Researcher: The target is the uncharacterized protein CA_C3711 from Clostridium acetobutylicum: MSERIDISIELNGQQLDFCIPTEITMGRFTELMHQVLKGGVMPQNWTLKLKDKNIKVDDTDLIKELPIGSGDVFCILPTQERQENLNENI

The starting binder is an antibody Fv: VH: EVQLVESGGGLVQPGGSLRLSCAASGFIFDLYYMNWVRQAPGKGLEWVGQIGNEANSYTTHYAESVKGRFTISRDDSKNSLYLQMNSLKTEDTAVYYCARGRFPPGSRFYWGQGTTVTVSS VL: DIVMTQTPLSLSVTPGQPASISCKSSQSLLLSDGDTALNWVLQKPGQSPQRLIYEAEFRHSGVPDRFSGSGSGTDFTLKISRVEAEDVGVYYCMQTYGNPTFGQGTKLEIK

The two are predicted to dock like this:
């Protein structure tokens, strides 16, 4: 089943609309959005997080098997926790 | 499918050098931090070091036991991670694993198959 | 570096009986986004390590539901509700809050 859904990414107060296949993993989807949004005004390191849904996902979970559907919105989540916890000079 | 394949292990004398490689596929390599982890015969897992991604300026960190002797590098165009080991000691004898680290959120450690390094006279 | 301490270091369990492994960290593993940077890894005899539990409590895809993780802050537990022969190996807790570090490992054997 190669179904597609319409989702949005919230960026700078705007929603960017995408039609995505559901037979991809959550990890792959995130990687692809990094490529699509390259060159925009983005944090250096970031990922996607569902707005208003608190679900835990593994990077190998298929989107079609998650409670994610058309009309869902993802937020950009900056991810700098690893840098703040590293304590050595480079 | 995520795959990590280490190579370059072998027998080397104390004081020698060896370079390990890790070929990555099935993911966008340049987004992830990458790690080396080793396991001496009959012992537990020991983290060796980490290299960040381009956004992190490829910052490296090392375990104290290898600092100054080992150098981690990566080539994002070749989807490859490297470990240059110099001034090898018998206590460096181990299976060396390449491990994909946490890409900011949504991923966890993926482990390679390992390559064996034996440092012995 | 964050020190990870596992107890016990060895377990011998009759098949079908439960097992429990404790892991303590020298500092909190709670990240600023609410995630806990604690993982459990299994190394079966002769194999490379494999992923088991992420964020202290969530099973990776394909991990049987007899495995469960719990804990927060600095104290964590891995439980196997009914040990099977295929569960033999060495279990490690691993933190990814900072430079990754591992517990000493707990060897699980069948009695």

Where do they meet?

Modeller: The heavy chain covers the target's helical E31, H34 and Q35 and reaches loop residues Q44 and N45. The light chain faces a charged loop carrying K56, D58 and D59. H: and L: mark the binder's heavy and light chains, unprefixed residues are the target's, and numbering is sequential along each chain. All structures here are computed, so every effect on binding is a prediction rather than a measurement.

Researcher: Take Y to W at position L:54, a framework tyrosine resting against D58.

Modeller: The swap is predicted to be neutral, so the start remains the working design. Tryptophan spreads across K56, V57 and D58, but L:R51 loses its salt bridge to D58, perhaps offsetting the wider coverage.

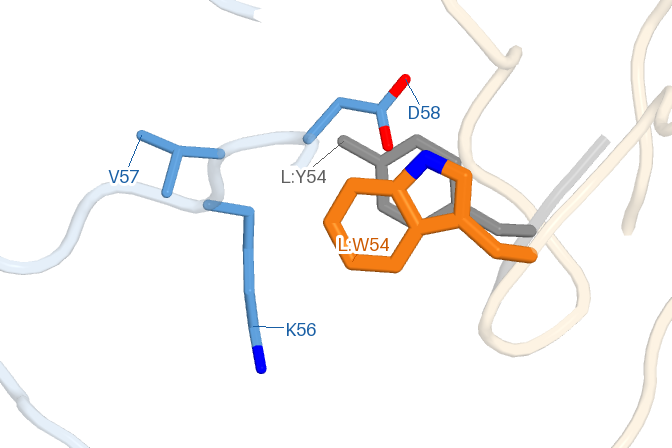
Y to W at position L:54 beside K56, V57 and D58, with the old side chain gray, the new one orange and target residues blue. Each close-up shows one of several predicted models, with close polar atoms joined by dashes; the text counts only contacts that most of the models share.

Researcher: What about that swap together with F to L at position H:103 and P to S at position H:105? In CDR-H3, the phenylalanine lies against T30 and H34, while the proline grazes T47.

Modeller: This candidate is predicted to boost binding and becomes the working design. H:L103 meets T30 and E31, H:S105 brushes T79, and L:W54 again spans K56 to D58. Since tryptophan alone makes no difference, the CDR-H3 swaps probably matter, though neither is isolated.

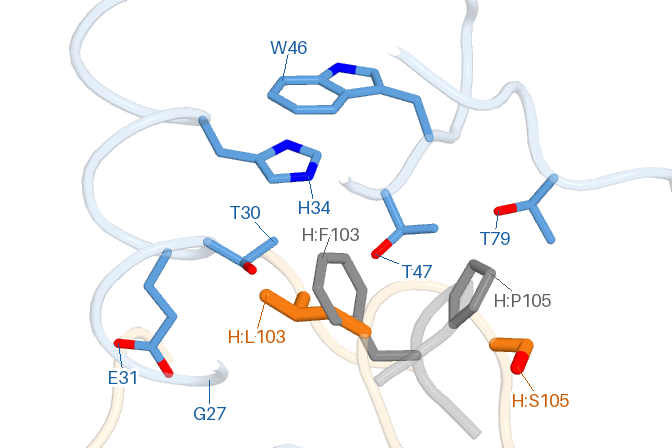
F to L at position H:103 and P to S at position H:105, with T30, E31, H34, T47 and T79.

Researcher: And A to H at position H:55? This CDR-H2 alanine touches Q44 and hydrogen-bonds to it through its backbone.

Modeller: That is predicted to be neutral, and alanine stays. Histidine still touches Q44, so there seems to be room for it. The binder shifts, gaining a salt bridge from H:D30 to K38 but losing hydrogen bonds to N45.

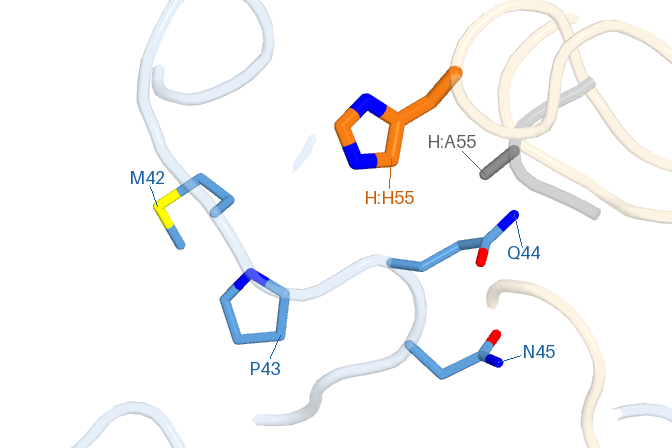
A to H at position H:55, near Q44 and N45.

Researcher: Consider L to Y at position H:103, P to Y at position H:104 and W to Y at position L:54. Leucine contacts T30 and E31, proline contacts N45, W46 and T79, and tryptophan covers K56 to D58.

Modeller: Together they are predicted to diminish binding and are dropped. Both CDR-H3 tyrosines lean on W46, L:Y54 bonds to the backbone of V57 and D58, and H:Y33 and H:N53 lose hydrogen bonds to N45. Adjacent large rings may crowd the loop, but no single swap can be blamed.

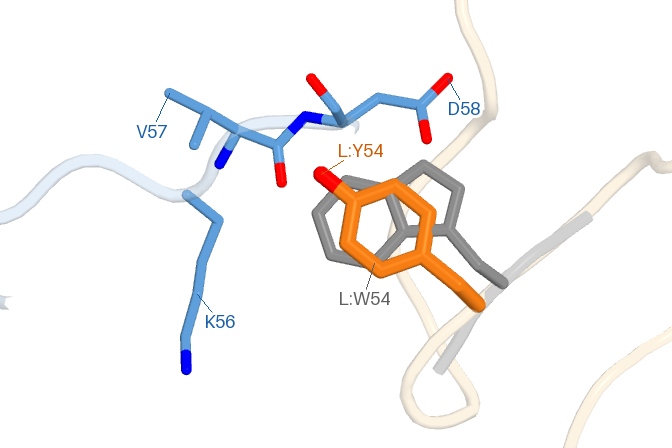
W to Y at position L:54, with K56, V57 and D58.

Researcher: What does P to Y at position H:104 do alone, starting from those contacts with N45, W46 and T79?

Modeller: It is predicted to be deleterious, so proline stays. Tyrosine keeps those neighbours and adds hydrogen bonds to H34 and T79, yet CDR-H2 loses bonds to Q44 and N45. Proline's restraint on the loop may be worth more than the extra contacts.

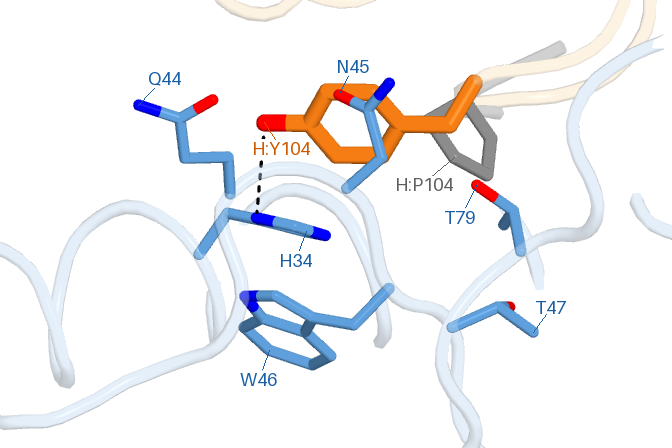
P to Y at position H:104, among H34, N45, W46 and T79.

Researcher: And W to Y at position L:54 alone, replacing the ring over K56, V57 and D58?

Modeller: The reversal is predicted to be neutral, and the working design keeps tryptophan. Tyrosine contacts only D58, suggesting that either aromatic ring suffices.

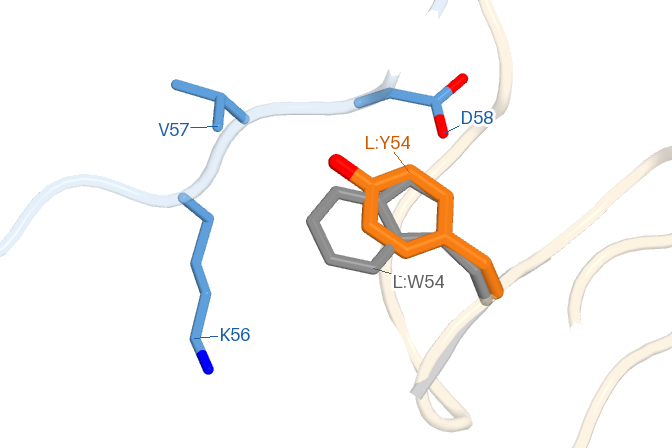
W to Y at position L:54, facing K56, V57 and D58.

Researcher: Another candidate combines Q to D at position H:50, P to L at position H:104 and R to F at position H:108. The CDR-H2 glutamine hydrogen-bonds to R82, proline meets N45, W46 and T79, and the CDR-H3 arginine pairs with D58.

Modeller: This set is predicted to diminish binding and is left behind. H:D50 forms a salt bridge with R82, but the binder moves, placing H:L104 against G27, T30 and D59, and H:F108 finds no lasting partner. Losing either the proline or the charge opposite D58 could contribute.

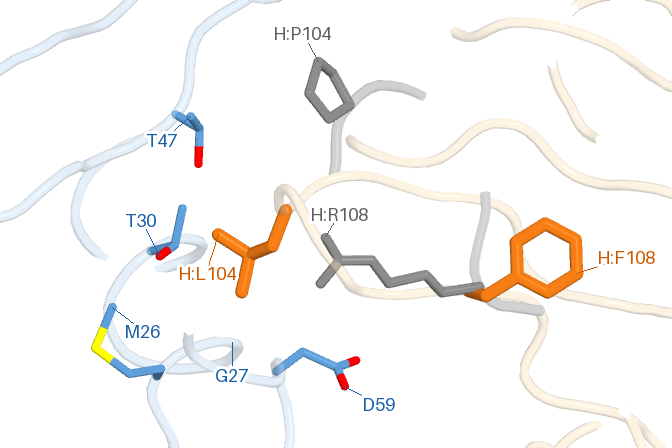
P to L at position H:104 and R to F at position H:108, with G27, T30 and D59 and the old binder overlaid on the new pose.

Researcher: How about G to Y at position L:98? This CDR-L3 glycine only skims R82 and E84.

Modeller: It is predicted to be neutral and is not adopted. Tyrosine lies along R82 to N85 and makes hydrogen bonds there. However, the binder repositions and CDR-H3 gives up contacts with T30 and W46, possibly an even trade.

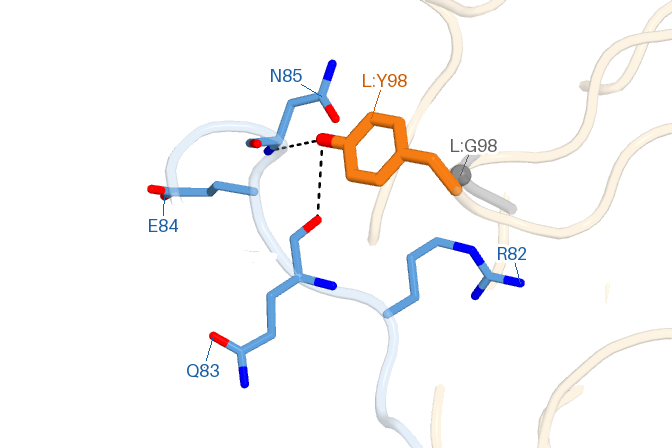
G to Y at position L:98, alongside R82, Q83, E84 and N85.

Researcher: Suppose a candidate combines P to Y at position H:104, W to Y at position L:54 and G to Y at position L:98. Proline meets N45, W46 and T79, tryptophan covers K56 to D58, and glycine skims R82 and E84.

Modeller: That combination is predicted to be deleterious and is discarded. In a shifted pose, H:Y104 meets H34 and N45, L:Y54 touches D58, and L:Y98 reaches N85, N87 and E88. Replacing proline is the likeliest cause, since only that swap is unfavorable alone.

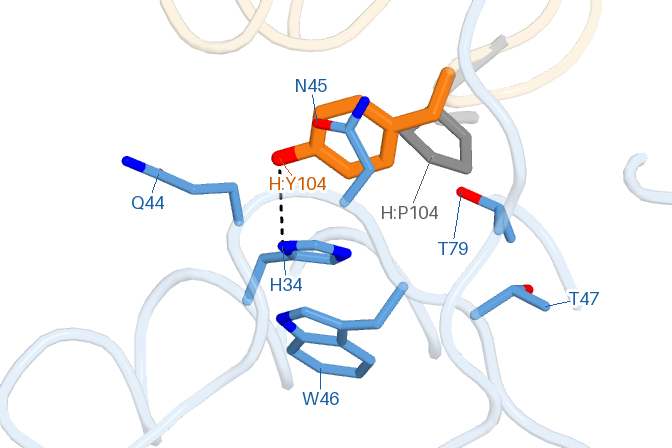
P to Y at position H:104, with H34, N45, W46 and T79.

Researcher: Then G to A at position H:101, a CDR-H3 glycine with no consistent target contact?

Modeller: This is predicted to boost binding greatly, and it joins the working design. Alanine has no consistent contact either, but the binder resettles: H:D30 engages H34 and K38, and H:N56 bonds to the Q44 backbone, while some contacts, including H:N53 with N45, disappear. The effect is probably indirect, with alanine narrowing the shapes CDR-H3 can take.

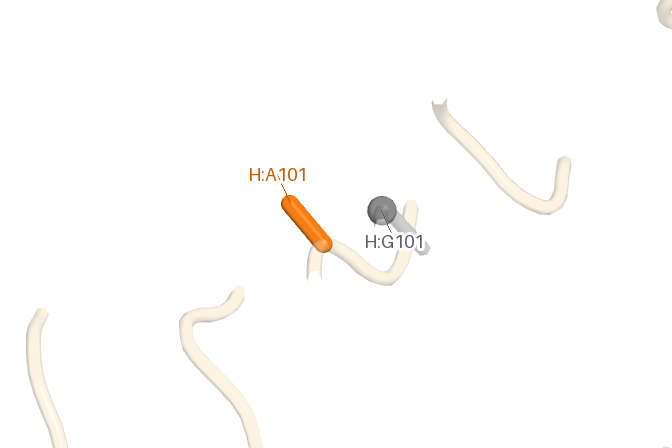
G to A at position H:101, with no target residue close enough to draw.

Researcher: What about Q to S at position L:27, in CDR-L1? The glutamine has no regular partner on the target.

Modeller: The swap is predicted to be neutral, so glutamine remains. The pose changes, but serine only brushes L86 and I90. This position seems too peripheral to matter much.

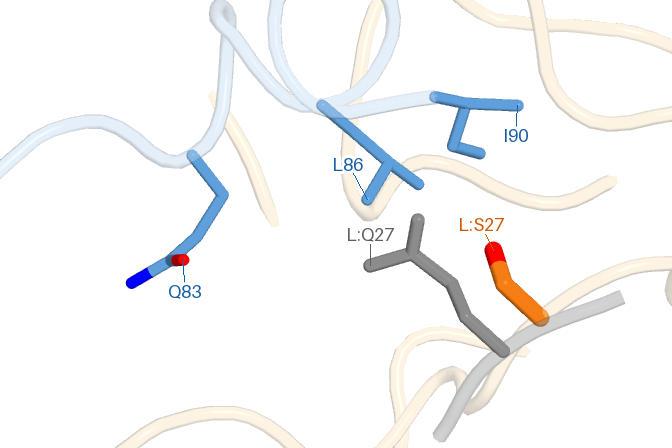
Q to S at position L:27, near Q83, L86 and I90.

Researcher: And S to Y at position L:32, where the CDR-L1 serine just reaches Q80?

Modeller: That is predicted to be strongly deleterious, and serine stays. Tyrosine settles against Q80, but the binder shifts, breaking the bonds from H:I28 to E31 and from H:D30 to H34 and K38. Accommodating the ring may pull the heavy chain away from the helix.

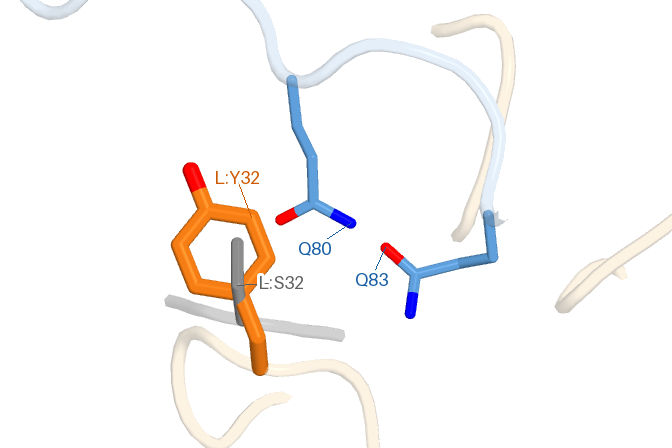
S to Y at position L:32, beside Q80 and Q83.

Researcher: Take H to K at position L:60. This CDR-L2 histidine hydrogen-bonds to D58.

Modeller: It is predicted to be slightly beneficial and is carried forward. Lysine only grazes D58 and T60, but salt bridges appear from H:R100 to E31, L:D33 to R82 and L:R51 to D58. Positive charge may suit this acidic patch.

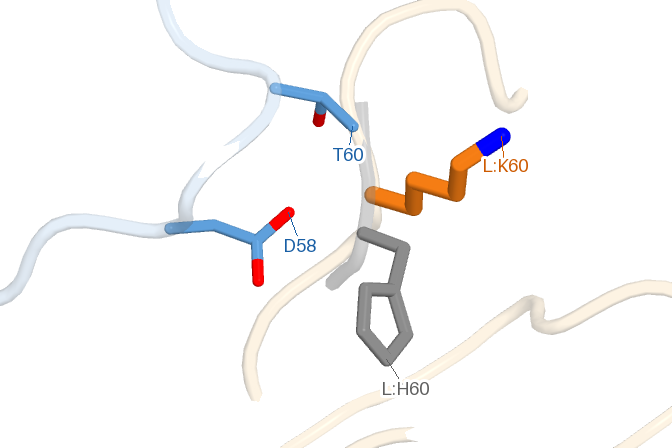
H to K at position L:60, near D58 and T60.

Researcher: What about P to I at position H:104? The proline now rests against N45 and Q83.

Modeller: Isoleucine is predicted to diminish binding sharply and is rejected. It contacts T47 and T79 in an altered pose that loses hydrogen bonds from H:D30 to H34 and H:Y33 to N45. Hydrophobic bulk apparently cannot replace proline's backbone geometry.

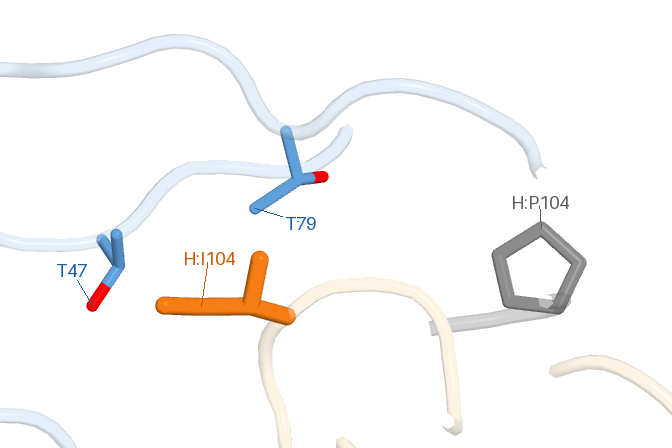
P to I at position H:104, with T47 and T79 and the old binder overlaid on the new pose.

Researcher: And D to N at position L:33, whose CDR-L1 aspartate pairs with R82?

Modeller: This is predicted to be neutral, and aspartate stays. Asparagine instead bonds to the T79 backbone as the binder shifts, so that salt bridge seems replaceable.

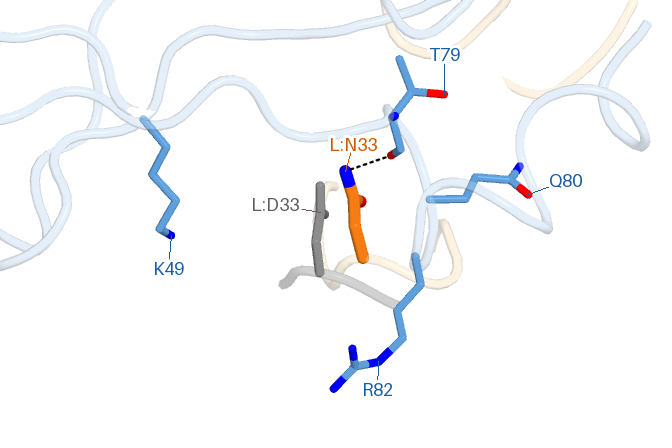
D to N at position L:33, near T79 and R82.

Researcher: Nearby is D to E at position L:35. The aspartate bridges to K56 and R82.

Modeller: The longer acid is predicted to be neutral and is not kept. It holds R82 and exchanges K56 for K49, probably an equivalent charge pairing.

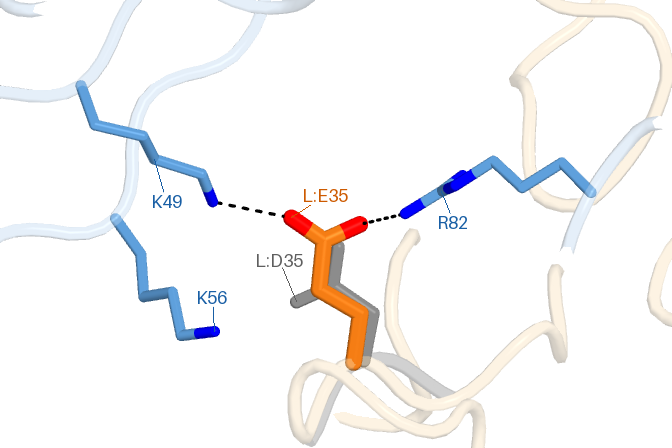
D to E at position L:35, among K49, K56 and R82.

Researcher: How does A to E at position H:55 fare? Alanine's backbone bonds to Q44.

Modeller: It is predicted to be strongly deleterious, so alanine remains. Glutamate keeps that bond and touches Q44, but H:N56 loses its bond to the Q44 backbone and H:D30 its bond to H34. Histidine is tolerated in an earlier design, so charge may matter more than size, though the local contacts give no clear explanation.

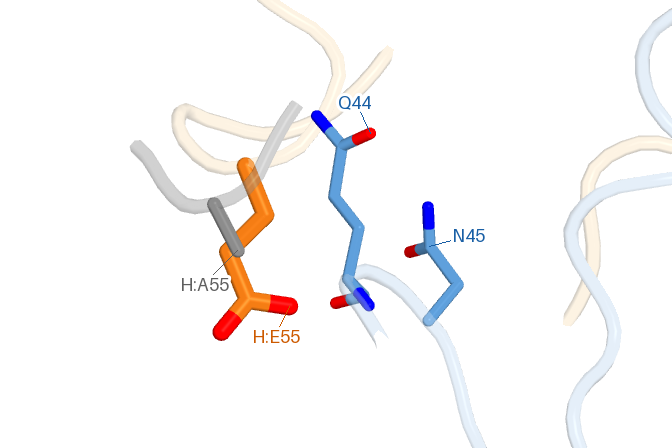
A to E at position H:55, beside Q44 and N45.

Researcher: Consider L to Y at position L:31, W to Y at position L:54 and K to H at position L:60. The CDR-L1 leucine brushes E81, R82 and N85, tryptophan covers K56 to D58, and lysine grazes D58 and T60.

Modeller: The candidate is predicted to be neutral, leaving the working design unchanged. L:Y31 lies against E81 and R82, L:Y54 bonds to the backbone of V57 and D58, and L:H60 bonds to D58. Lost salt bridges from H:R100 to E31 and H:R108 to D58 may cancel those gains.

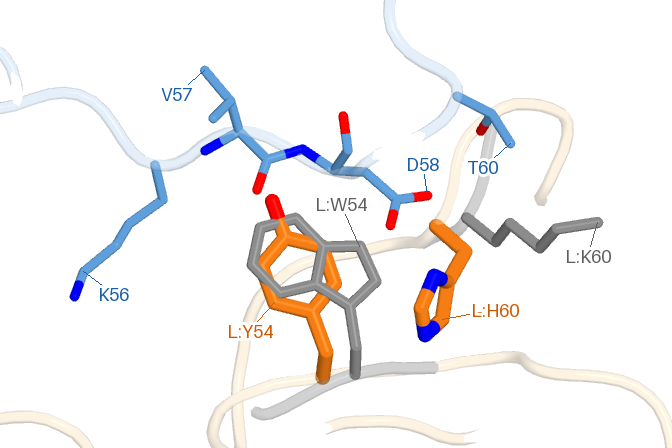
W to Y at position L:54 and K to H at position L:60, with K56, V57, D58 and T60.

Researcher: And G to Y at position L:98 in this background, where glycine skims N85 and L86?

Modeller: Again it is predicted to be neutral, and glycine stays. Tyrosine meets Q83 while the binder shifts and R82 changes partners, apparently without net gain.

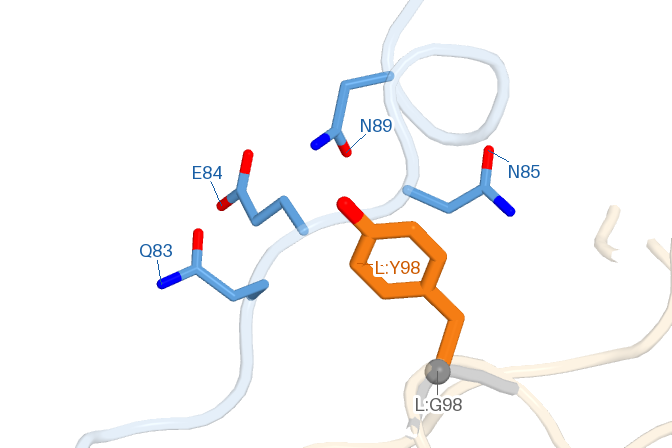
G to Y at position L:98, near Q83, E84 and N85.

Researcher: Which design comes out best?

Modeller: The one carrying H:A101, H:L103, H:S105, L:W54 and L:K60, predicted to bind far better than the start, with a confidently modelled interface: VH: EVQLVESGGGLVQPGGSLRLSCAASGFIFDLYYMNWVRQAPGKGLEWVGQIGNEANSYTTHYAESVKGRFTISRDDSKNSLYLQMNSLKTEDTAVYYCARARLPSGSRFYWGQGTTVTVSS VL: DIVMTQTPLSLSVTPGQPASISCKSSQSLLLSDGDTALNWVLQKPGQSPQRLIWEAEFRKSGVPDRFSGSGSGTDFTLKISRVEAEDVGVYYCMQTYGNPTFGQGTKLEIK

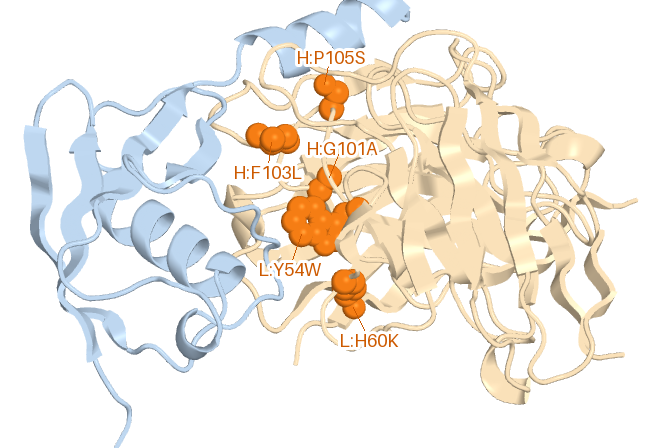
The whole final complex, with the target pale blue, the binder pale orange and side chains that differ from the start as orange spheres.

Researcher: What does this target want from a binder?

Modeller: The predictions favor matched charges: arginines at H:100, H:108 and L:51 facing E31, D58 and D59, and acids at H:30, L:35 and L:55 facing K38, K56 and R82. Hydrophobic H:I28 and H:L31 cover the helix, H:Y33 and H:N56 hydrogen-bond around Q44 and N45, and either tyrosine or tryptophan serves at L:54.

In CDR-H3 they favor alanine at H:101 and proline at H:104, probably for loop shape, with H:L103 and H:S105 supported only as part of a combination. They disfavor replacing that proline, tyrosine at L:32 and glutamate at H:55. Extra contacts near the target's C-terminus bring no reliable predicted benefit.